# A nanobody against a DUF3850 domain

A phenylalanine on a loop of the target sat at the heart of this site, surrounded by nanobody side chains. The target was a DUF3850 domain-containing protein from Gammaproteobacteria, and the binder was a 118-residue nanobody (VHH).

Target sequence: MKKHELKIDSILYKAVRTGVKTAEIRKDDRNYQVGDILIFSPVDNLTQKSVSPDFCCREVTHKLDGGQYGIEKGYCLLSMKNI

Starting nanobody: EVQLVESGGGLVQPGGSLRLSCAASDYTLSNFIVGWYRQAPGKGREFVAAIIKNDITRYADSVKGRFTISRDNSKNTVYLQMNSLRAEDTAVYYCAARGYYPGSPWYWGQGTQVTVSS

Folding the sequences together gives this model.
Amino acid sequence: MKKHELKIDSILYKAVRTGVKTAEIRKDDRNYQVGDILIFSPVDNLTQKSVSPDFCCREVTHKLDGGQYGIEKGYCLLSMKNI
Amino acid sequence: EVQLVESGGGLVQPGGSLRLSCAASDYTLSNFIVGWYRQAPGKGREFVAAIIKNDITRYADSVKGRFTISRDNSKNTVYLQMNSLRAEDTAVYYCAARGYYPGSPWYWGQGTQVTVSS
Repeated sequence: MKKHELKIDSILYKAVRTGVKTAEIRKDDRNYQVGDILIFSPVDNLTQKSVSPDFCCREVTHKLDGGQYGIEKGYCLLSMKNI
Repeated sequence: EVQLVESGGGLVQPGGSLRLSCAASDYTLSNFIVGWYRQAPGKGREFVAAIIKNDITRYADSVKGRFTISRDNSKNTVYLQMNSLRAEDTAVYYCAARGYYPGSPWYWGQGTQVTVSS
């Protein structure tokens, strides 16, 4: 089990935080695995500056490799649940 | 409502150490994300450290290598060991706890003052 600290746009952060957004697309440069913990921190997407010290955590439940279903090769779709 | 009580703050010289404690009487802290935030005069509240499921820890860059968060489930207590303290660590330190379900709010303690001064 690994942790991945991820910056996310503050609007999308609110969707994760409230449970509306349960999937994430990322470049697969961290070798995400089922069971890994995602730690999201909100940023302003344009400036990349933190917008609050809040964070939330999710567990990866499924990884779909890119190169299929319209997802670019080298990216992945991560399904996630509450811990 | 989760009620958190911090203790262990005080005055310390630069390079010194303090250990902060956070306890709850009515709730099992191992069921929460538990962390420490701090607020210096004239500044916003900032993240310091957190302990998560399976004792996964997270630290602000400014405290990595100097601060250690830990949990003692038998005492229902979370600790922040602060070593190599610096003047810029001077702040009110708040214990915070949040449930794992979506939309769970942070619950805050009243804070404990840490002052690092020669």

Every structure and outcome here reflects how a prediction model saw the interface, and none was measured at the bench. A script made each mutant from the best design so far, called the incumbent. Residues are numbered sequentially along each chain, not by an antibody scheme.

At the start, binder I33, F47, A50, R58 and W106 enclosed that phenylalanine, target F55. CDR2 lay against target strand residues K3, E5, S41 and C57, while CDR3 reached the helical R17 and T18 and the C-terminal N82 and I83.

## The F55 pocket and the CDR3 loop

The call for A50→L in CDR2 was that predicted binding went sharply down. The alanine had rested against target F55, and with leucine the model could not place the nanobody reliably. The pocket probably lacked room for both a larger side chain and the ring.

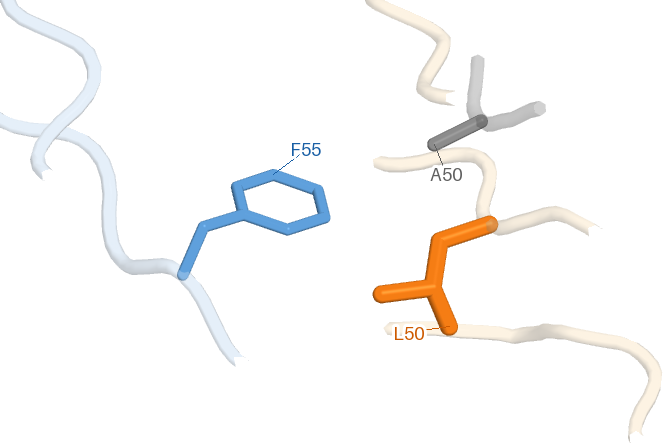
A50→L beside target F55, with the old side chain in gray, the new one in orange and the target residue in blue. These views use one predicted model apiece and draw its polar contacts as dashes; the description keeps to bonds found in a majority of the models.

For Y100→Q in CDR3, the model expected binding to hold. The tyrosine had leaned on target I83, whereas glutamine only grazed N82 and I83. Elsewhere, binder R58 picked up a contact with target I39. The aromatic ring appeared dispensable, but with no advantage to the mutant, the incumbent stayed.

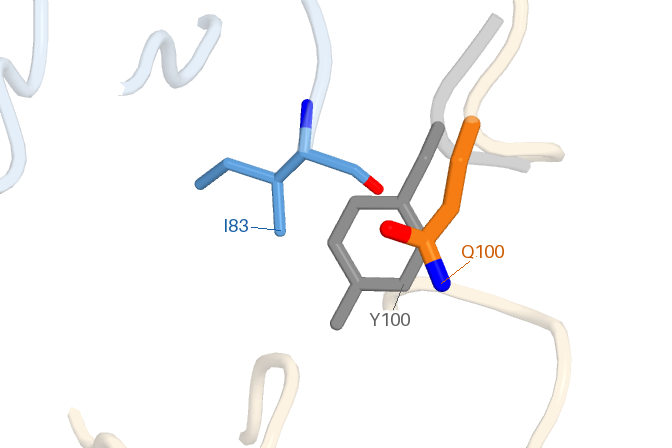
Y100→Q next to target I83.

S104→Y, also in CDR3, was logged as likely to bind far more loosely than the incumbent. The serine had hydrogen-bonded to target R17 through its backbone, and the mutant had no dependable pose. Tyrosine has the same backbone atoms, so its bulk may have kept the loop from approaching the helix.

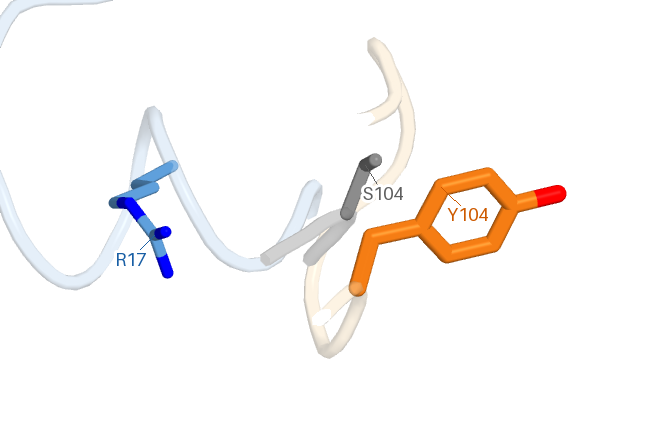
S104→Y next to target R17.

The read on S104→T was probably no real difference in predicted affinity. Threonine preserved the backbone hydrogen bond to target R17, which suggested that another small side chain could fit here. The incumbent kept its serine.

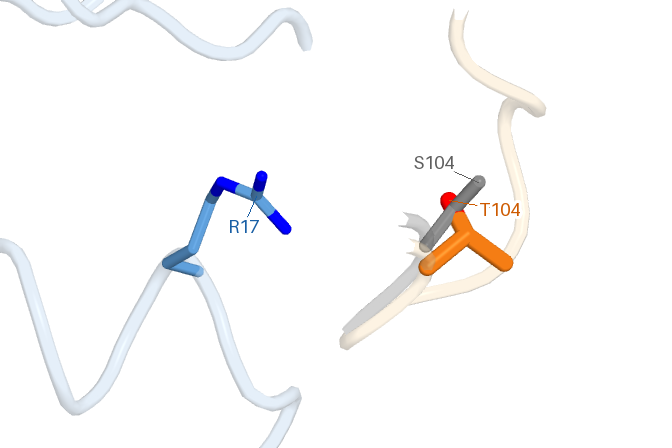
S104→T with target R17.

In the I33→T mutant, the modelled bond with the target was much weaker than in the incumbent. This CDR1 isoleucine had lined the pocket for target F55, and no convincing complex emerged without it. Threonine, being shorter and polar, plausibly made a poorer wall for a phenyl ring.

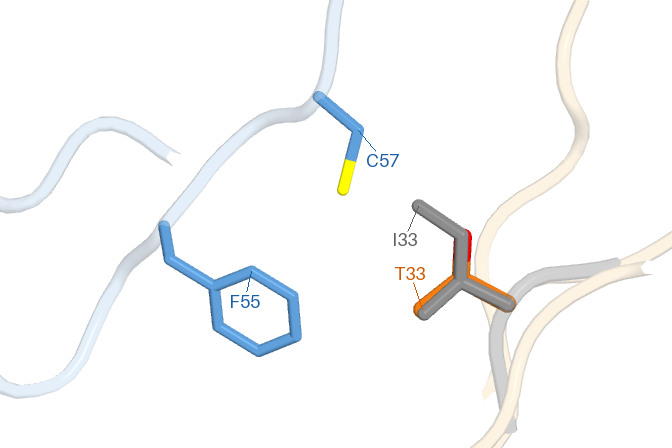
I33→T laid onto the earlier design's pose, with target F55 and C57.

The P102→G mutant was predicted to bind far less avidly than the incumbent. From CDR3, proline had nestled against target T18, G19 and N82, while the glycine mutant could not be positioned with confidence. Removing the side chain probably cost contact surface and made the loop floppier.

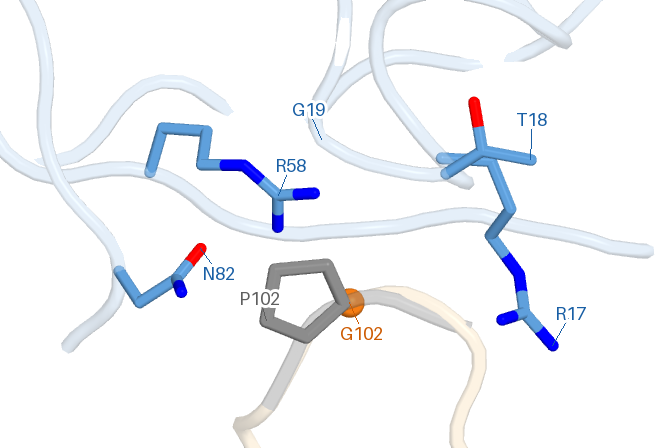
P102→G laid onto the earlier design's pose, with target R17, T18, G19, R58 and N82.

For Y100→N, the call was that predicted binding went up. Tyrosine's packing against target I83 gave way to a hydrogen bond from the backbone of binder N100 to target N82. Binder I33 gained contact with target C57 and binder R58 with target I39, while binder P102 left target T18. Since glutamine had brought no gain, the shorter asparagine may have let the loop settle better against the target's C-terminus. This mutant became the incumbent.

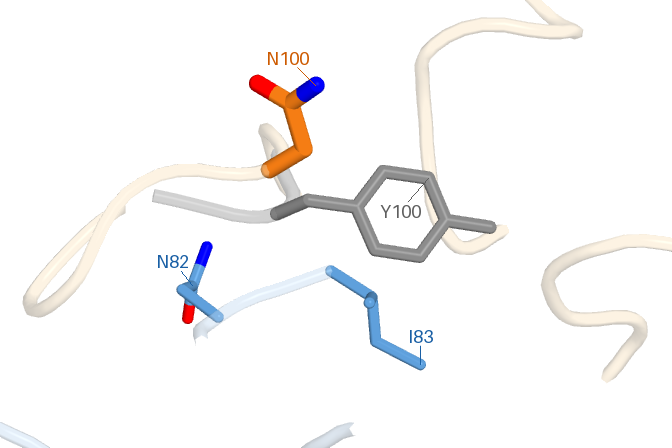
Y100→N beside target N82 and I83.

## CDR2 on the strands and CDR3 at the helix

For T57→E, R98→M and P102→R together, the model expected binding to fall steeply. Binder T57 had made a backbone hydrogen bond to target K3, and binder P102 had touched target G19 and N82. Binder R98 had formed a salt bridge with target D54 and a hydrogen bond to the backbone of target F55. Methionine could replace neither of those polar links, but the mutant had no reliable pose and the blame could not be divided.

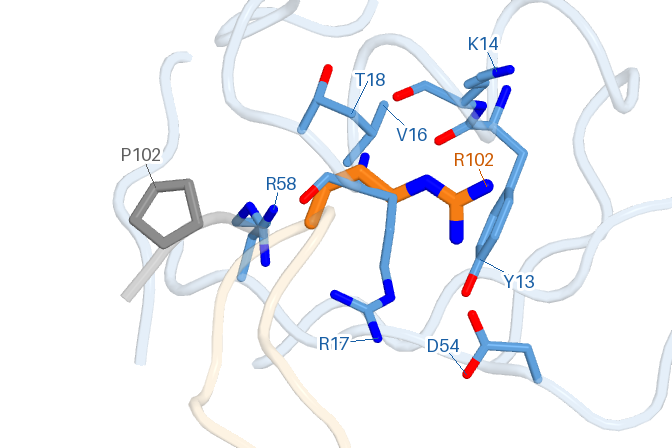
P102→R laid onto the earlier design's pose, with target residues including R17, T18, D54 and R58.

The CDR2 mutant I52→E, K53→H and R58→Y was computed to be a much looser binder than the incumbent. Binder I52 had covered target C57, and binder K53 had paired with target E59 and touched I83. Binder R58 had lain across target E5, I39 and F55, with a salt bridge to E5 and a hydrogen bond to S41. The model found no trustworthy arrangement for the mutant. Burying a charge at position 52 was one possible cause, though it was never tested alone.

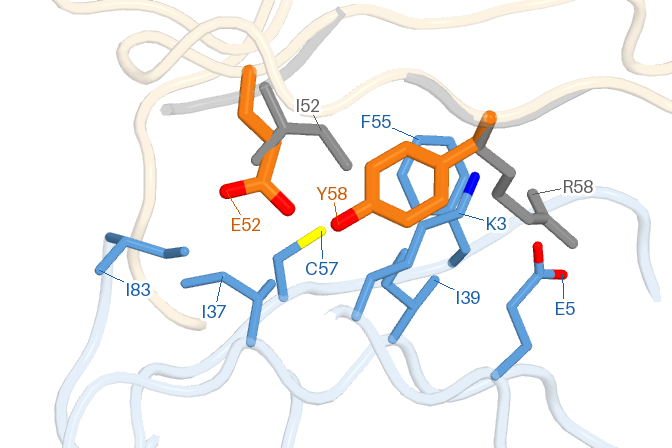
R58→Y and I52→E laid onto the earlier design's pose, with target residues including E5, I39, F55 and C57.

The read on I52→T, N100→K and W106→Y was a large loss in predicted affinity. In the incumbent, I52 had met target C57, N100 had bonded to target N82, and W106 had both hydrogen-bonded to target D54 and flanked F55. The mutant's placement was uncertain. Tyrosine may have been unable to do both of tryptophan's jobs, but either other mutation could also have been responsible.

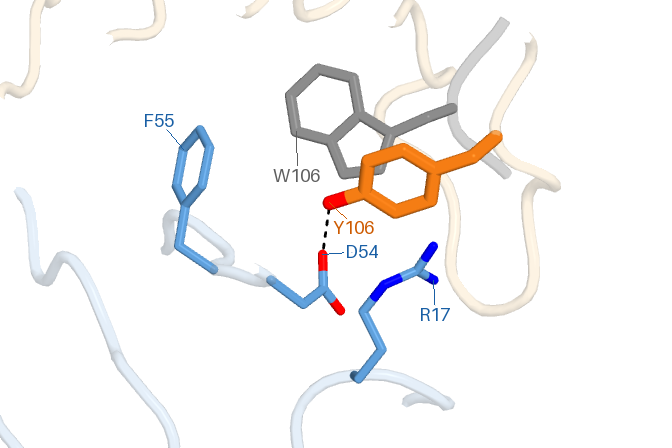
W106→Y with target R17, D54 and F55.

With I56→T, S104→A and P105→T, the modelled association was far weaker than the incumbent's. Binder I56 had sat against target M1, K3 and I37. Binder S104 had made its backbone bond to target R17, which binder P105 only brushed. No clear pose remained. Less hydrophobic surface in CDR2 or a reshaped CDR3 could each have accounted for this.

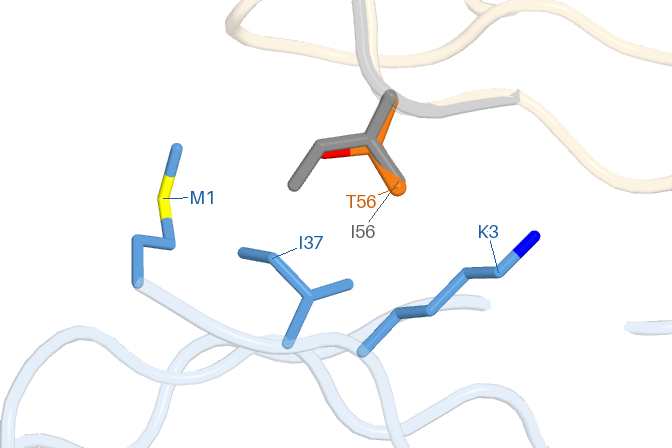
I56→T laid onto the earlier design's pose, with target M1, K3 and I37.

The Y101→T mutant, in CDR3, was expected to bind more avidly than the incumbent. Both residues merely skimmed target N82. Binder I33 lost its packing against target F55 and C57, and binder R58 lost its packing against target E5 while keeping the salt bridge. These contacts did not explain the gain. T101 was carried forward alongside N100.

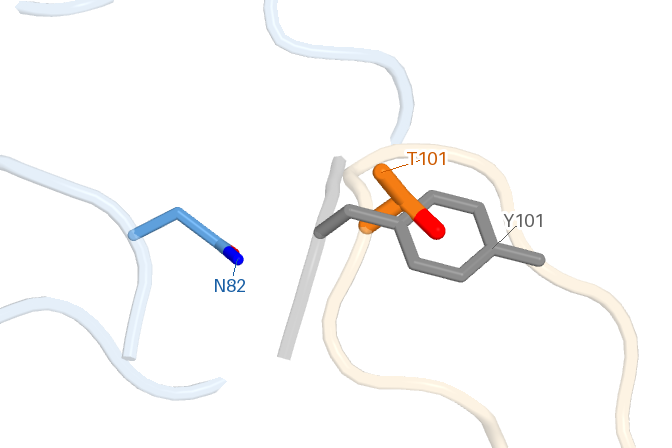
Y101→T near target N82.

The call for T57→V, R98→N and S104→P was that computed binding dropped heavily. Valine kept the backbone hydrogen bond to target K3. Binder N98 hardly reached target R17 and F55, losing arginine's links to D54 and the F55 backbone. Binder P104 made no lasting contact, binder G103 lost its backbone bond to target R17, and binder P102 came away from target N82. New contacts, including a hydrogen bond from binder N100 to the backbone of target C57, did not compensate. The pattern pointed to the CDR3 mutations without separating them.

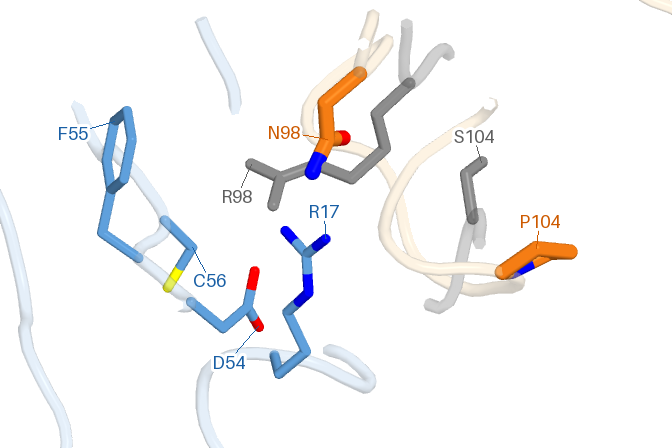
R98→N and S104→P with target R17, D54, F55 and C56.

## The charged rim around target E5, R58 and D54

For R58→Y, G99→R and P102→D, the model expected binding to rise. Binder Y58 packed against target E5, I39 and F55 and retained the hydrogen bond to S41. The arginine's salt bridge to target E5 was gone, but binder framework residue K64 now supplied one, although binder D61 also came close to that like charge. Binder I33 regained target F55.

In CDR3, D102 rested on target T18 and G19, hydrogen-bonded to N82 and formed a salt bridge with the target's own R58. Position 99 had no stable contact before or after. The new charge pair and the tyrosine packing were both plausible contributors, but no mutation was tested singly. All three passed into the new incumbent.

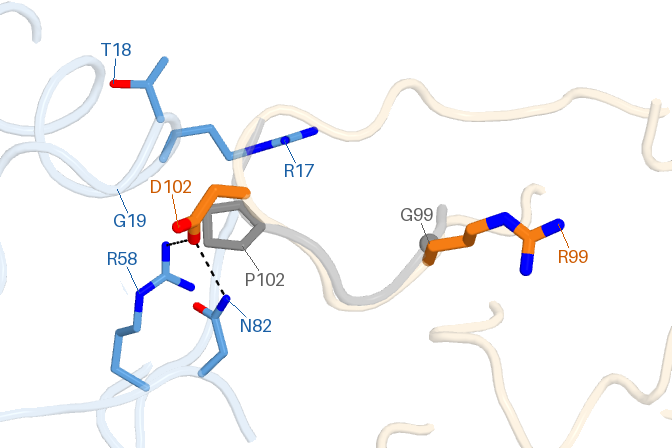
P102→D and G99→R with target R17, T18, G19, R58 and N82.

D102→G was logged as a much looser predicted binder than the incumbent. Glycine only grazed target R17 and T18, and the salt bridge to target R58 and hydrogen bond to N82 disappeared. Glycine had now fared badly in place of both proline and aspartate, suggesting that this position needed a side chain to fill the site or steady the loop. The result did not show how aspartate compared with proline.

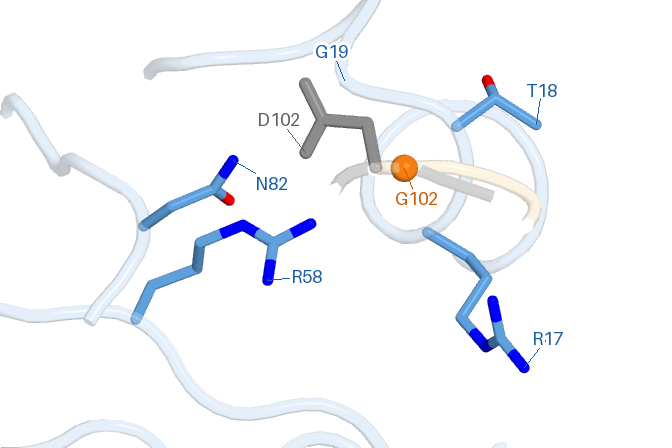
D102→G with target R17, T18, G19, R58 and N82.

The read on Y58→D, Y59→F and G103→M was a steep loss in modelled affinity. The nanobody adopted a different pose, in which binder D58 left target E5, I39, S41 and F55 for S10, I11 and a salt bridge with K14. Binder position 59 lost its faint contact with target E5, and position 103 lost its backbone bond to target R17. Repulsion between aspartate and target E5, or crowding by methionine, might have disfavored the original pose.

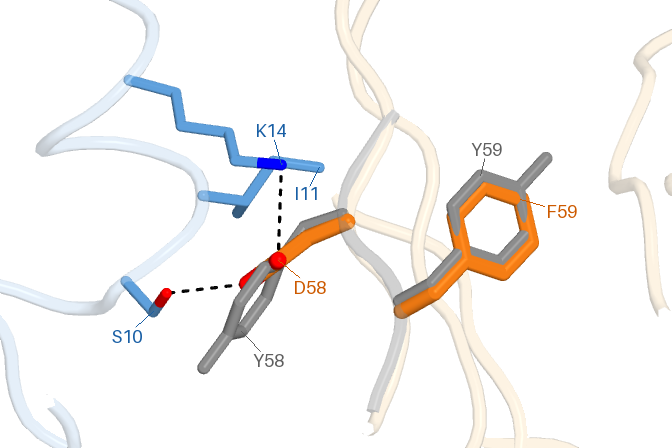
Y58→D and Y59→F, with the old binder laid onto the new pose beside target S10, I11 and K14.

In the R98→Y mutant, the predicted bond with the target was far weaker than in the incumbent. Arginine had linked target D54 and the backbone of target F55, and with tyrosine the model settled on no credible complex. This single mutation suggested that those links outweighed any repulsion from nearby target R17, and that a neutral ring could not stand in for them.

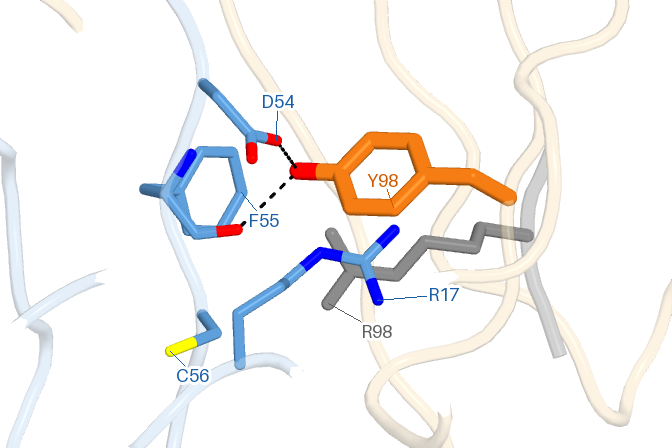
R98→Y with target R17, D54, F55 and C56.

## The whole interface

The best design overall carried R58→Y, G99→R, Y100→N, Y101→T and P102→D. It ranked far above the start in the predictions, and its interface was modelled with moderate confidence.

Final nanobody: EVQLVESGGGLVQPGGSLRLSCAASDYTLSNFIVGWYRQAPGKGREFVAAIIKNDITYYADSVKGRFTISRDNSKNTVYLQMNSLRAEDTAVYYCAARRNTDGSPWYWGQGTQVTVSS

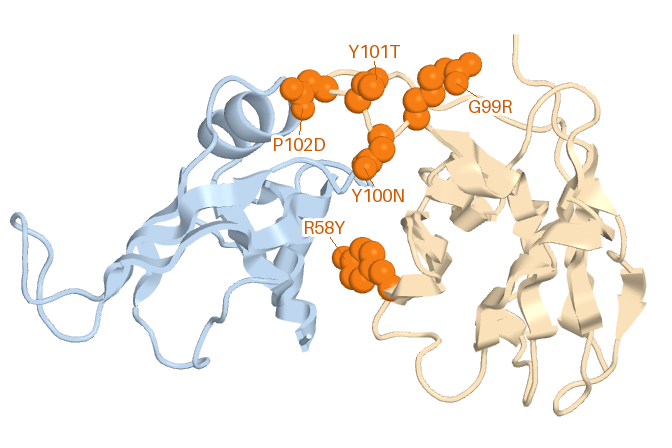
The final complex, with the target in pale blue, the binder in pale orange and the side chains that differ from the start as orange spheres.

The predictions favored a snug, nonpolar pocket for target F55, built from binder I33, F47, A50, Y58 and W106, with position 50 small and position 33 hydrophobic. Along the target's strands, the best design kept hydrophobic I52 and I56, although these were only changed in combination. Binder position 58 accommodated arginine or tyrosine, both able to pack against target F55 and hydrogen-bond to S41.

In CDR3, the predictions favored arginine at 98 to meet target D54, asparagine at 100 by the target's C-terminus, and threonine at 101 for reasons the contacts left unclear. Position 102 needed a side chain, and the best design placed aspartate there opposite target R58. Binder G103 and a small serine or threonine at 104 held target R17 through the backbone.

The clearest things to avoid, by these predictions, were bulk at binder positions 50 and 104, a small polar residue at 33, glycine at 102 and the loss of arginine at 98.